# Antibody substitutions against a Vibrio carboxymuconolactone decarboxylase family protein

Target, from the Vibrio harveyi group: MKEFGSLSERQRELISLNVANYNQCHYCVSGHTFSAKRIGLTLEECSDAQRGIAEDSGEQAMLFLSRTILERKGNISQDDIELAFYNGLTENQIIQVCAWTALNTFSNWVNNITKPKIDFPKIDII

Starting antibody Fv, numbered sequentially along each chain: VH: EVQLVESGGGLIQPGGSLRLSCAASGLLFSFYPMSWVRQAPGKGLEWVSVIWGSGKAYYADSVKGRFTISRDNSKNTLYLQMNSLRAEDTAVYYCARQQRNDSSWGQGTLVTVSS VL: DIQMTQSPSSLSASVGDRVTITCQASQDIGNNLNWYQQKPGKAPKLLIYDVSKLHTGVPSRFSGSGSGTDFTFTISSLQPEDIATYYCQQHDMYSSTFGQGTRLEIK

Computed backbone of the complex, before any changes:
Amino acid sequence: MKEFGSLSERQRELISLNVANYNQCHYCVSGHTFSAKRIGLTLEECSDAQRGIAEDSGEQAMLFLSRTILERKGNISQDDIELAFYNGLTENQIIQVCAWTALNTFSNWVNNITKPKIDFPKIDII
Amino acid sequence: EVQLVESGGGLIQPGGSLRLSCAASGLLFSFYPMSWVRQAPGKGLEWVSVIWGSGKAYYADSVKGRFTISRDNSKNTLYLQMNSLRAEDTAVYYCARQQRNDSSWGQGTLVTVSS
Amino acid sequence: DIQMTQSPSSLSASVGDRVTITCQASQDIGNNLNWYQQKPGKAPKLLIYDVSKLHTGVPSRFSGSGSGTDFTFTISSLQPEDIATYYCQQHDMYSSTFGQGTRLEIK
Repeated sequence: MKEFGSLSERQRELISLNVANYNQCHYCVSGHTFSAKRIGLTLEECSDAQRGIAEDSGEQAMLFLSRTILERKGNISQDDIELAFYNGLTENQIIQVCAWTALNTFSNWVNNITKPKIDFPKIDII
Repeated sequence: EVQLVESGGGLIQPGGSLRLSCAASGLLFSFYPMSWVRQAPGKGLEWVSVIWGSGKAYYADSVKGRFTISRDNSKNTLYLQMNSLRAEDTAVYYCARQQRNDSSWGQGTLVTVSS
Repeated sequence: DIQMTQSPSSLSASVGDRVTITCQASQDIGNNLNWYQQKPGKAPKLLIYDVSKLHTGVPSRFSGSGSGTDFTFTISSLQPEDIATYYCQQHDMYSSTFGQGTRLEIK
């Protein structure tokens, strides 16, 4: 928990949904939607997060950064970093977005390999 | 804590040149767009210029071609080179971090352009 | 450059009054609008960002609304410490433009 203390539980779930969508993890999309709803996110917010969309400008910047990290394989530009700072992310938050993106990617790959039974409500990848 | 300290202001004749500096601390300077904002005595705020850590710079129309913003990321210092100064450039010049949701400003340095 | 037109240029009000200041952009700026407070001899202080979001530590009597080209700043119950000049600011990653300011005094 303290390792990711610069990201709220809500912010972590939004990123997890975005990453699960990017990595096409059916189990992860369903699981993270289930977890996100438990902490008060709406189905619309979860759908939007899969698309990389959030209403709050700081959360939008987190999703964009996470997707850019994935697309660029971590080789993000100076301009990408400055955009994150311009939109109000802190240094700690940027590092934790990167770390949370990597952790979820690992989890997505394991689940794509092992194909566990989906034991929560099934949610489509968007 | 972010601290921004401007220096280099003073009295200069019209047509002259002056270089302002801003020393920054308490932030990862190279990752923040930095700007200059000025305020003529008794008047409102006027944005002057911004420079990104990459070196990309943008200017208000009123100063294009006369002012050059620059930065030295190794020294955490922002600069404004002001050439061909006019009486209407007389103002307090603030160094600021250009950011959507936060406000970090220096104390300002006065530039007076007068015969 | 985007033009920001702020109204009124000055006003006087009594403690406890509701105060309203408006700002009009020359083109649609979406929600890219901030409000600043400046007291004499001090650097400006951010009050409201992205139209309606209160900056950390800003009292709830301050609020903002609007979108597109028309924006409103409100003090719900004026306090003596609110004597200042208020500015709207259009912002983006490439530029910024301030309104001309509204000087607020207590009657």

Every structure and outcome here is computed, and no binding has been measured.

## Design 1

Q: Is heavy-chain P33N predicted to be tolerated without loss of affinity?

A: No, predicted affinity falls sharply. Pro33 only grazes target Glu82, yet the variant has no reliable pose. Proline's rigid ring may matter more for shaping the loop than for contact.

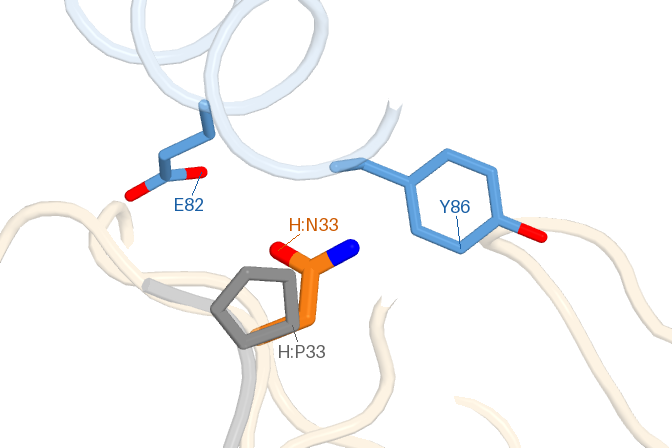
Heavy-chain P33N near target Glu82 and Tyr86, with the old side chain gray, the new one orange and target residues blue. In every panel, a dashed line is a polar contact in that particular model; only those that persist from model to model count as bonds in the text.

## Design 2

Q: Would heavy-chain S54T bind better or worse than the template, still the starting antibody?

A: Worse, the model predicts. Ser54 hydrogen-bonds to target Asp79 and, through its backbone, to Glu82. Threonine keeps a hydroxyl but yields no dependable pose, so its extra methyl may fit poorly.

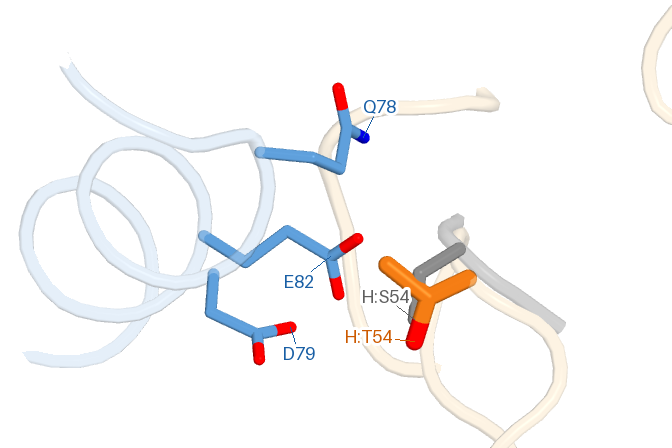
Heavy-chain S54T near target Gln78, Asp79 and Glu82.

## Design 3

Q: Stronger or weaker: which describes predicted binding with heavy-chain Q99Y?

A: Much weaker. Gln99 hydrogen-bonds to the backbone of target Phe85 and rests against Tyr86. The variant cannot be placed with certainty; a rigid ring may be too bulky here.

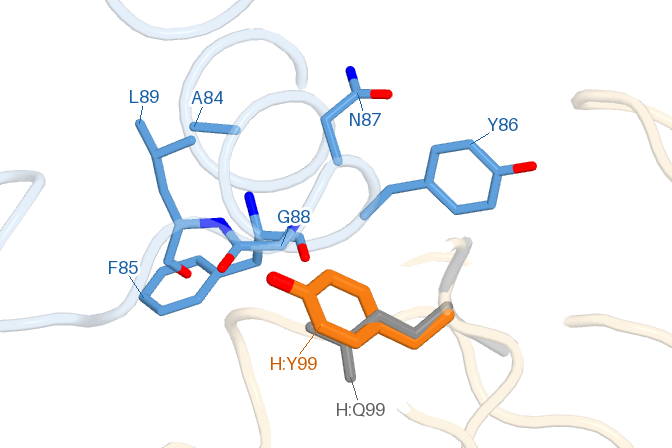
Heavy-chain Q99Y, overlaid on the template's pose, near target Phe85, Tyr86 and Asn87.

## Design 4

Q: Is heavy-chain W52Y expected to bind better, worse or the same as the template?

A: Far worse. Trp52 lies against target Glu82 and Leu83, and tyrosine leaves the pose uncertain. The broader indole surface may be needed.

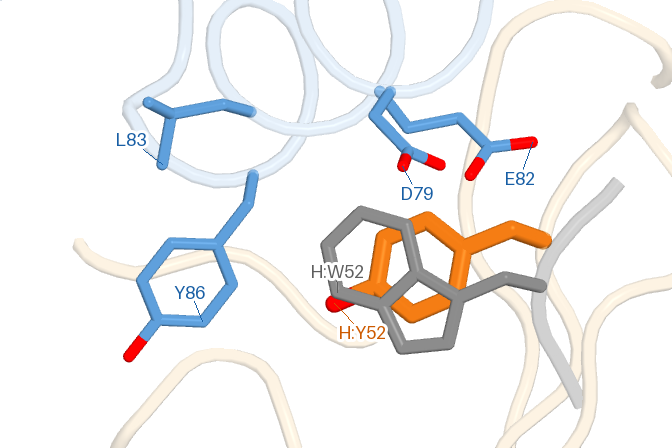
Heavy-chain W52Y near target Asp79, Glu82, Leu83 and Tyr86.

## Design 5

Q: Does predicted affinity hold up with heavy-chain P33Y?

A: No, it drops. Pro33's light touch on target Glu82 again gives way to an unreliable pose. With asparagine and tyrosine both faring poorly, proline's backbone constraint is the likely asset.

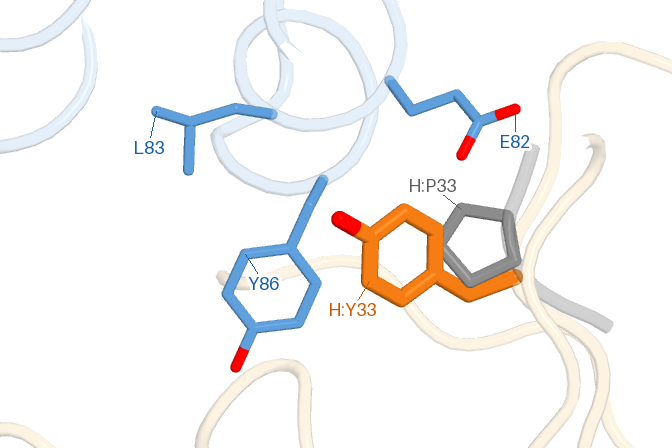
Heavy-chain P33Y near target Glu82, Leu83 and Tyr86.

## Design 6

Q: Would heavy-chain R100N be predicted to bind better or worse than the template?

A: Much worse. Arg100 leans on target Ser57 and Tyr86, forms a backbone-to-backbone hydrogen bond with Tyr86 and hydrogen-bonds to Asn87. Asparagine gives no trustworthy pose and is probably too short to span these residues.

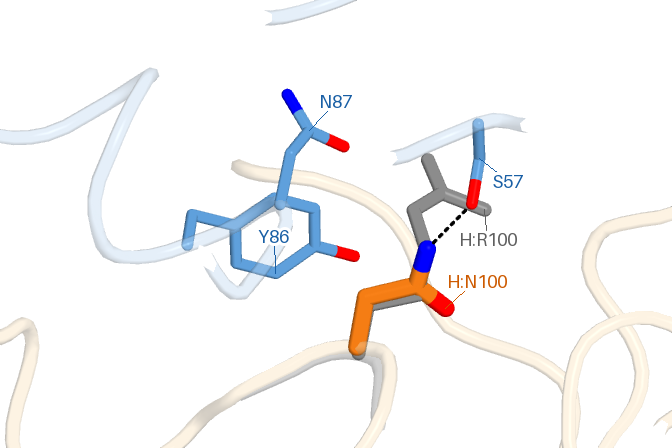
Heavy-chain R100N near target Ser57, Tyr86 and Asn87.

## Design 7

Q: Is modelled binding stronger or weaker with light-chain D92W?

A: Neither; it is about equal, and the template stays. Both residues hydrogen-bond to target Tyr86 through their backbone, which may explain why such different side chains are interchangeable.

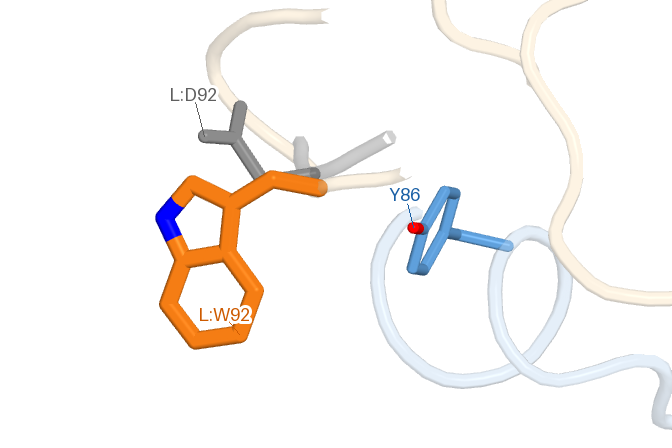
Light-chain D92W near target Tyr86.

## Design 8

Q: Is predicted binding with heavy-chain S30R better, worse or the same?

A: Better, and this becomes the template. Arginine keeps serine's backbone hydrogen bond to target Gln78 and adds no contact, so the contacts leave the gain unexplained. Positive charge may suit this acidic target surface.

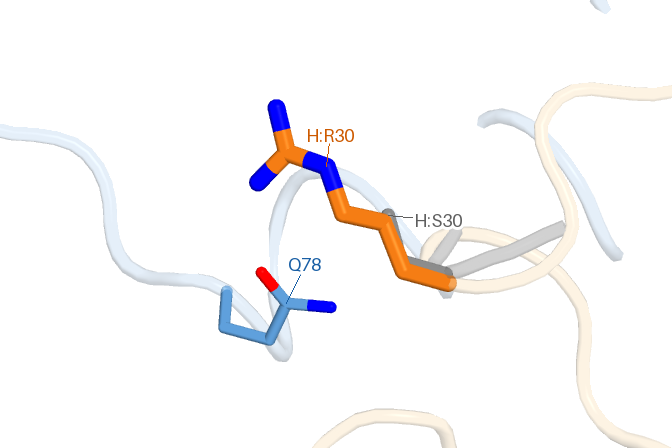
Heavy-chain S30R near target Gln78.

## Design 9

Q: Is heavy-chain Y32L tolerated without loss of predicted affinity?

A: Yes, it is about unchanged, and the template keeps Tyr32. Leucine sits against target Phe85 as tyrosine does, while heavy-chain Arg100 gains packing against target Asn87. A hydrophobic side chain seems sufficient, aromatic or not.

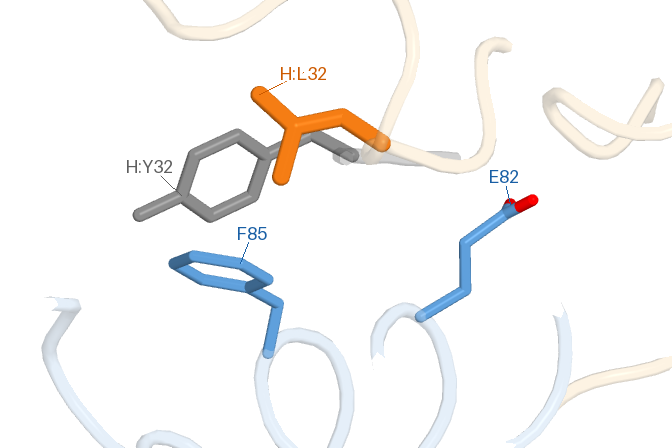
Heavy-chain Y32L near target Glu82 and Phe85.

## Design 10

Q: Would heavy-chain S54D bind better or worse than the template?

A: Worse, by prediction. The backbone bond to target Glu82 survives, but the bond to Asp79 gives way to a negative charge near both acids. Repulsion probably outweighs a new contact between heavy-chain Trp52 and target Tyr86.

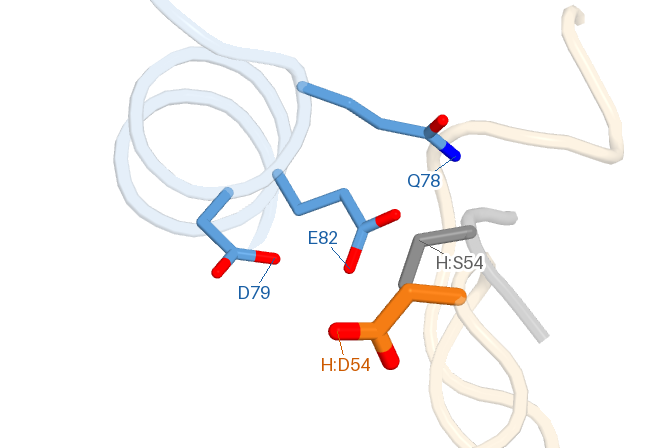
Heavy-chain S54D near target Gln78, Asp79 and Glu82.

## Design 11

Q: On the template carrying heavy-chain Arg30, does heavy-chain W52Y make predicted binding stronger or weaker?

A: Much weaker again. Tyrosine still meets target Glu82, but heavy-chain Arg30 and Phe31 lose target Gln78, and heavy-chain Ser54 loses its bond to target Asp79. Although heavy-chain Arg100 gains packing on target Asn87, the losses suggest that tryptophan helps position the surrounding loops.

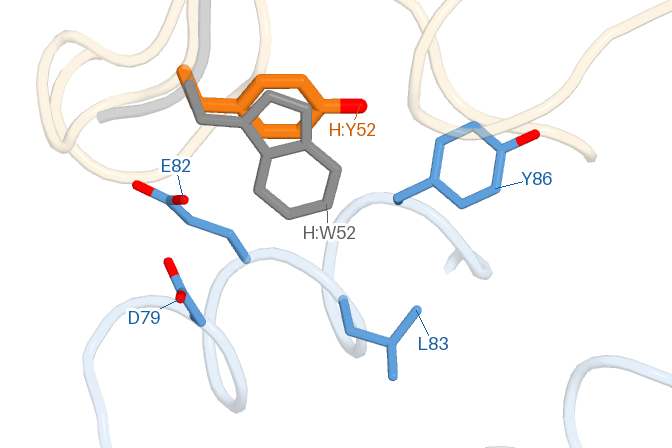
Heavy-chain W52Y near target Asp79, Glu82, Leu83 and Tyr86.

## Design 12

Q: Is heavy-chain R100A expected to bind better, worse or the same?

A: Far worse. Alanine retains the backbone bond and packing with target Tyr86 but reaches neither Ser57 nor Asn87. Heavy-chain Leu28 newly touches target Phe85, apparently too little to compensate. As with asparagine, arginine's length and hydrogen-bonding tip seem to be missed.

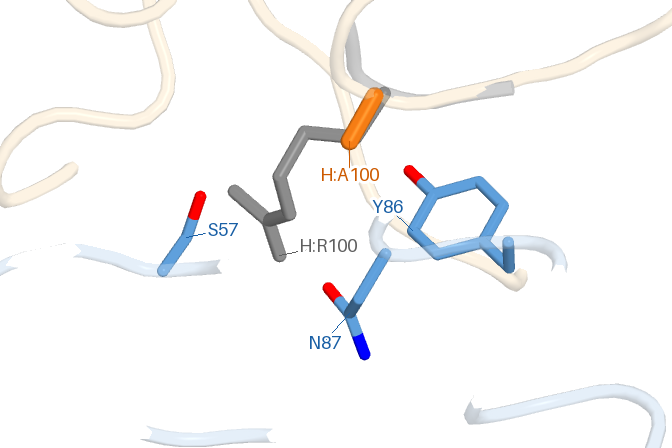
Heavy-chain R100A near target Ser57, Tyr86 and Asn87.

## Design 13

Q: Does heavy-chain F31R preserve predicted affinity?

A: Yes, and it even improves, giving a new template. Phe31 contacts target Gln78, Ile81 and Phe85; arginine keeps the last two, probably using its long aliphatic stem. Heavy-chain Leu28 gains target Phe85, while heavy-chain Arg30 loses its bond to target Gln78. This exchange does not clearly explain the gain.

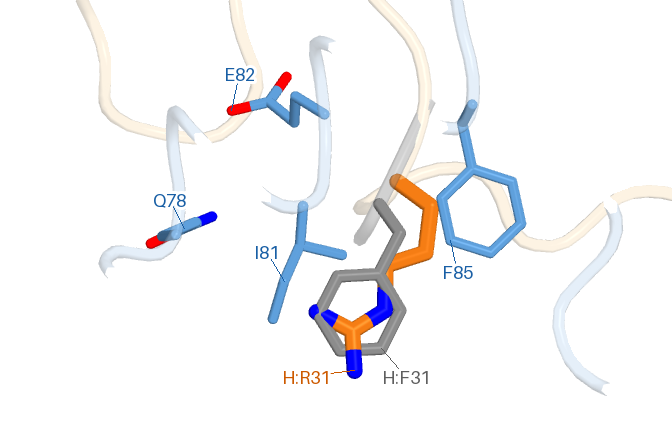
Heavy-chain F31R near target Gln78, Ile81, Glu82 and Phe85.

## Design 14

Q: Would light-chain H91Q be expected to bind better or worse than the template?

A: Better, so it is carried forward. Histidine's side-chain hydrogen bond to target Tyr86 is replaced by one from glutamine's backbone, and heavy-chain Arg100 gains packing against target Asn87. Heavy-chain Gln99 and light-chain Asp92 lose their bonds to target Phe85 and Tyr86, respectively. A better fit around Tyr86 is possible, but the contacts do not establish it.

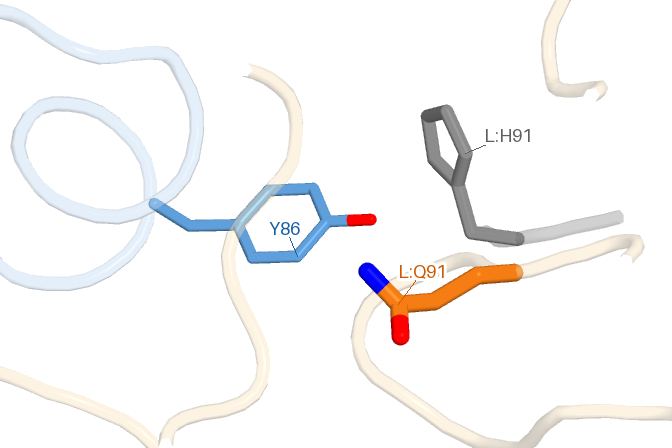
Light-chain H91Q near target Tyr86.

## Design 15

Q: Stronger or weaker: how does heavy-chain G53P bind in the model?

A: Much weaker. Gly53 hydrogen-bonds to target Glu82 through its backbone; proline, which has no amide hydrogen, merely rests against it. Heavy-chain Leu28, Arg31 and Pro33 lose target Phe85, Ile81 and Glu82, respectively. Despite new contacts from heavy-chain Trp52 and Ser54, the lost bond and stiffer loop probably dominate.

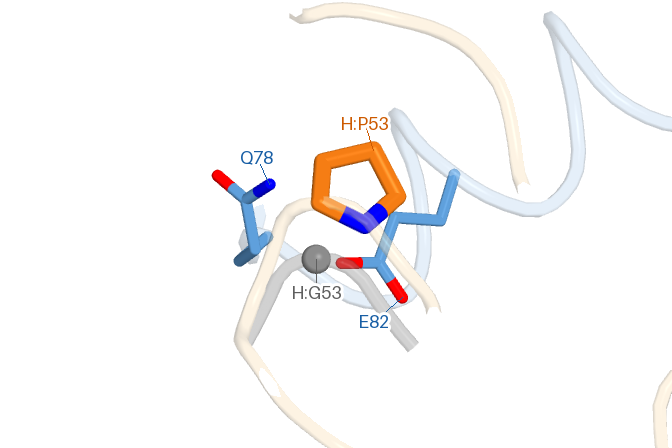
Heavy-chain G53P near target Gln78 and Glu82.

## Design 16

Q: Is heavy-chain R31K predicted to bind better, worse or the same as the template?

A: Far worse. Lysine keeps target Phe85 but loses Ile81. Heavy-chain Pro33 leaves target Glu82, and heavy-chain Ser54 trades its bond to target Asp79 for a backbone bond to Glu82. Charge alone seems insufficient: arginine and phenylalanine both offer a flat group that lysine lacks.

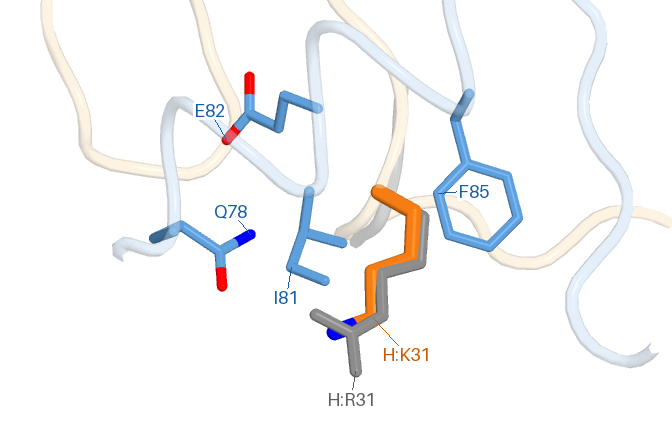
Heavy-chain R31K near target Gln78, Ile81, Glu82 and Phe85.

## What the predictions favor

The best is Design 14, combining heavy-chain S30R/F31R with light-chain H91Q. Its modelled interface is confident, and its predicted binding is far better than the starting antibody's.

Final sequence: VH: EVQLVESGGGLIQPGGSLRLSCAASGLLFRRYPMSWVRQAPGKGLEWVSVIWGSGKAYYADSVKGRFTISRDNSKNTLYLQMNSLRAEDTAVYYCARQQRNDSSWGQGTLVTVSS VL: DIQMTQSPSSLSASVGDRVTITCQASQDIGNNLNWYQQKPGKAPKLLIYDVSKLHTGVPSRFSGSGSGTDFTFTISSLQPEDIATYYCQQQDMYSSTFGQGTRLEIK

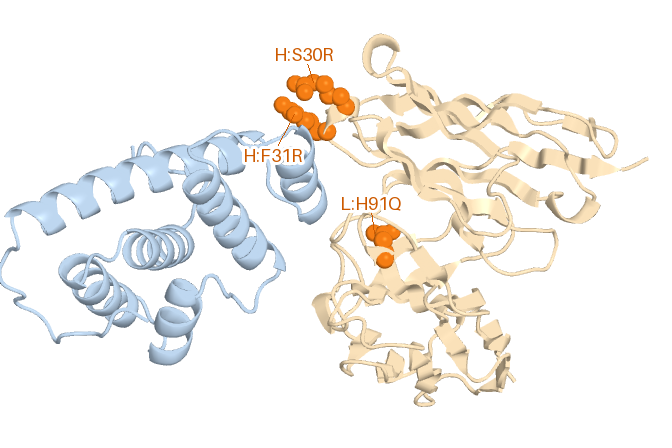
The final complex, with the target pale blue, the binder pale orange and substituted side chains as orange spheres.

The predictions favor a binder that covers the target's helical stretch from Asp79 to Asn87. Target Ile81 and Phe85 suit a long, flat-tipped side chain at heavy-chain 31, best arginine, beside a hydrophobic residue at 32. Target Asp79 and Glu82 suit broad Trp52, flexible Gly53 and small, neutral Ser54 on the heavy chain, with Pro33 nearby. Target Ser57, Tyr86 and Asn87 call for the reach of heavy-chain Arg100.

Heavy-chain Arg30 and light-chain Gln91 are favored for less certain reasons, while light-chain 92 appears permissive. Salt bridges from heavy-chain Lys56 to target Asp79 and from light-chain Lys53 to target Asp56 persist, though neither is tested.

On the heavy chain, the predictions argue against replacing Pro33, shrinking Trp52 or Arg100, and introducing lysine at 31, proline at 53, branching or negative charge at 54, or tyrosine at 99.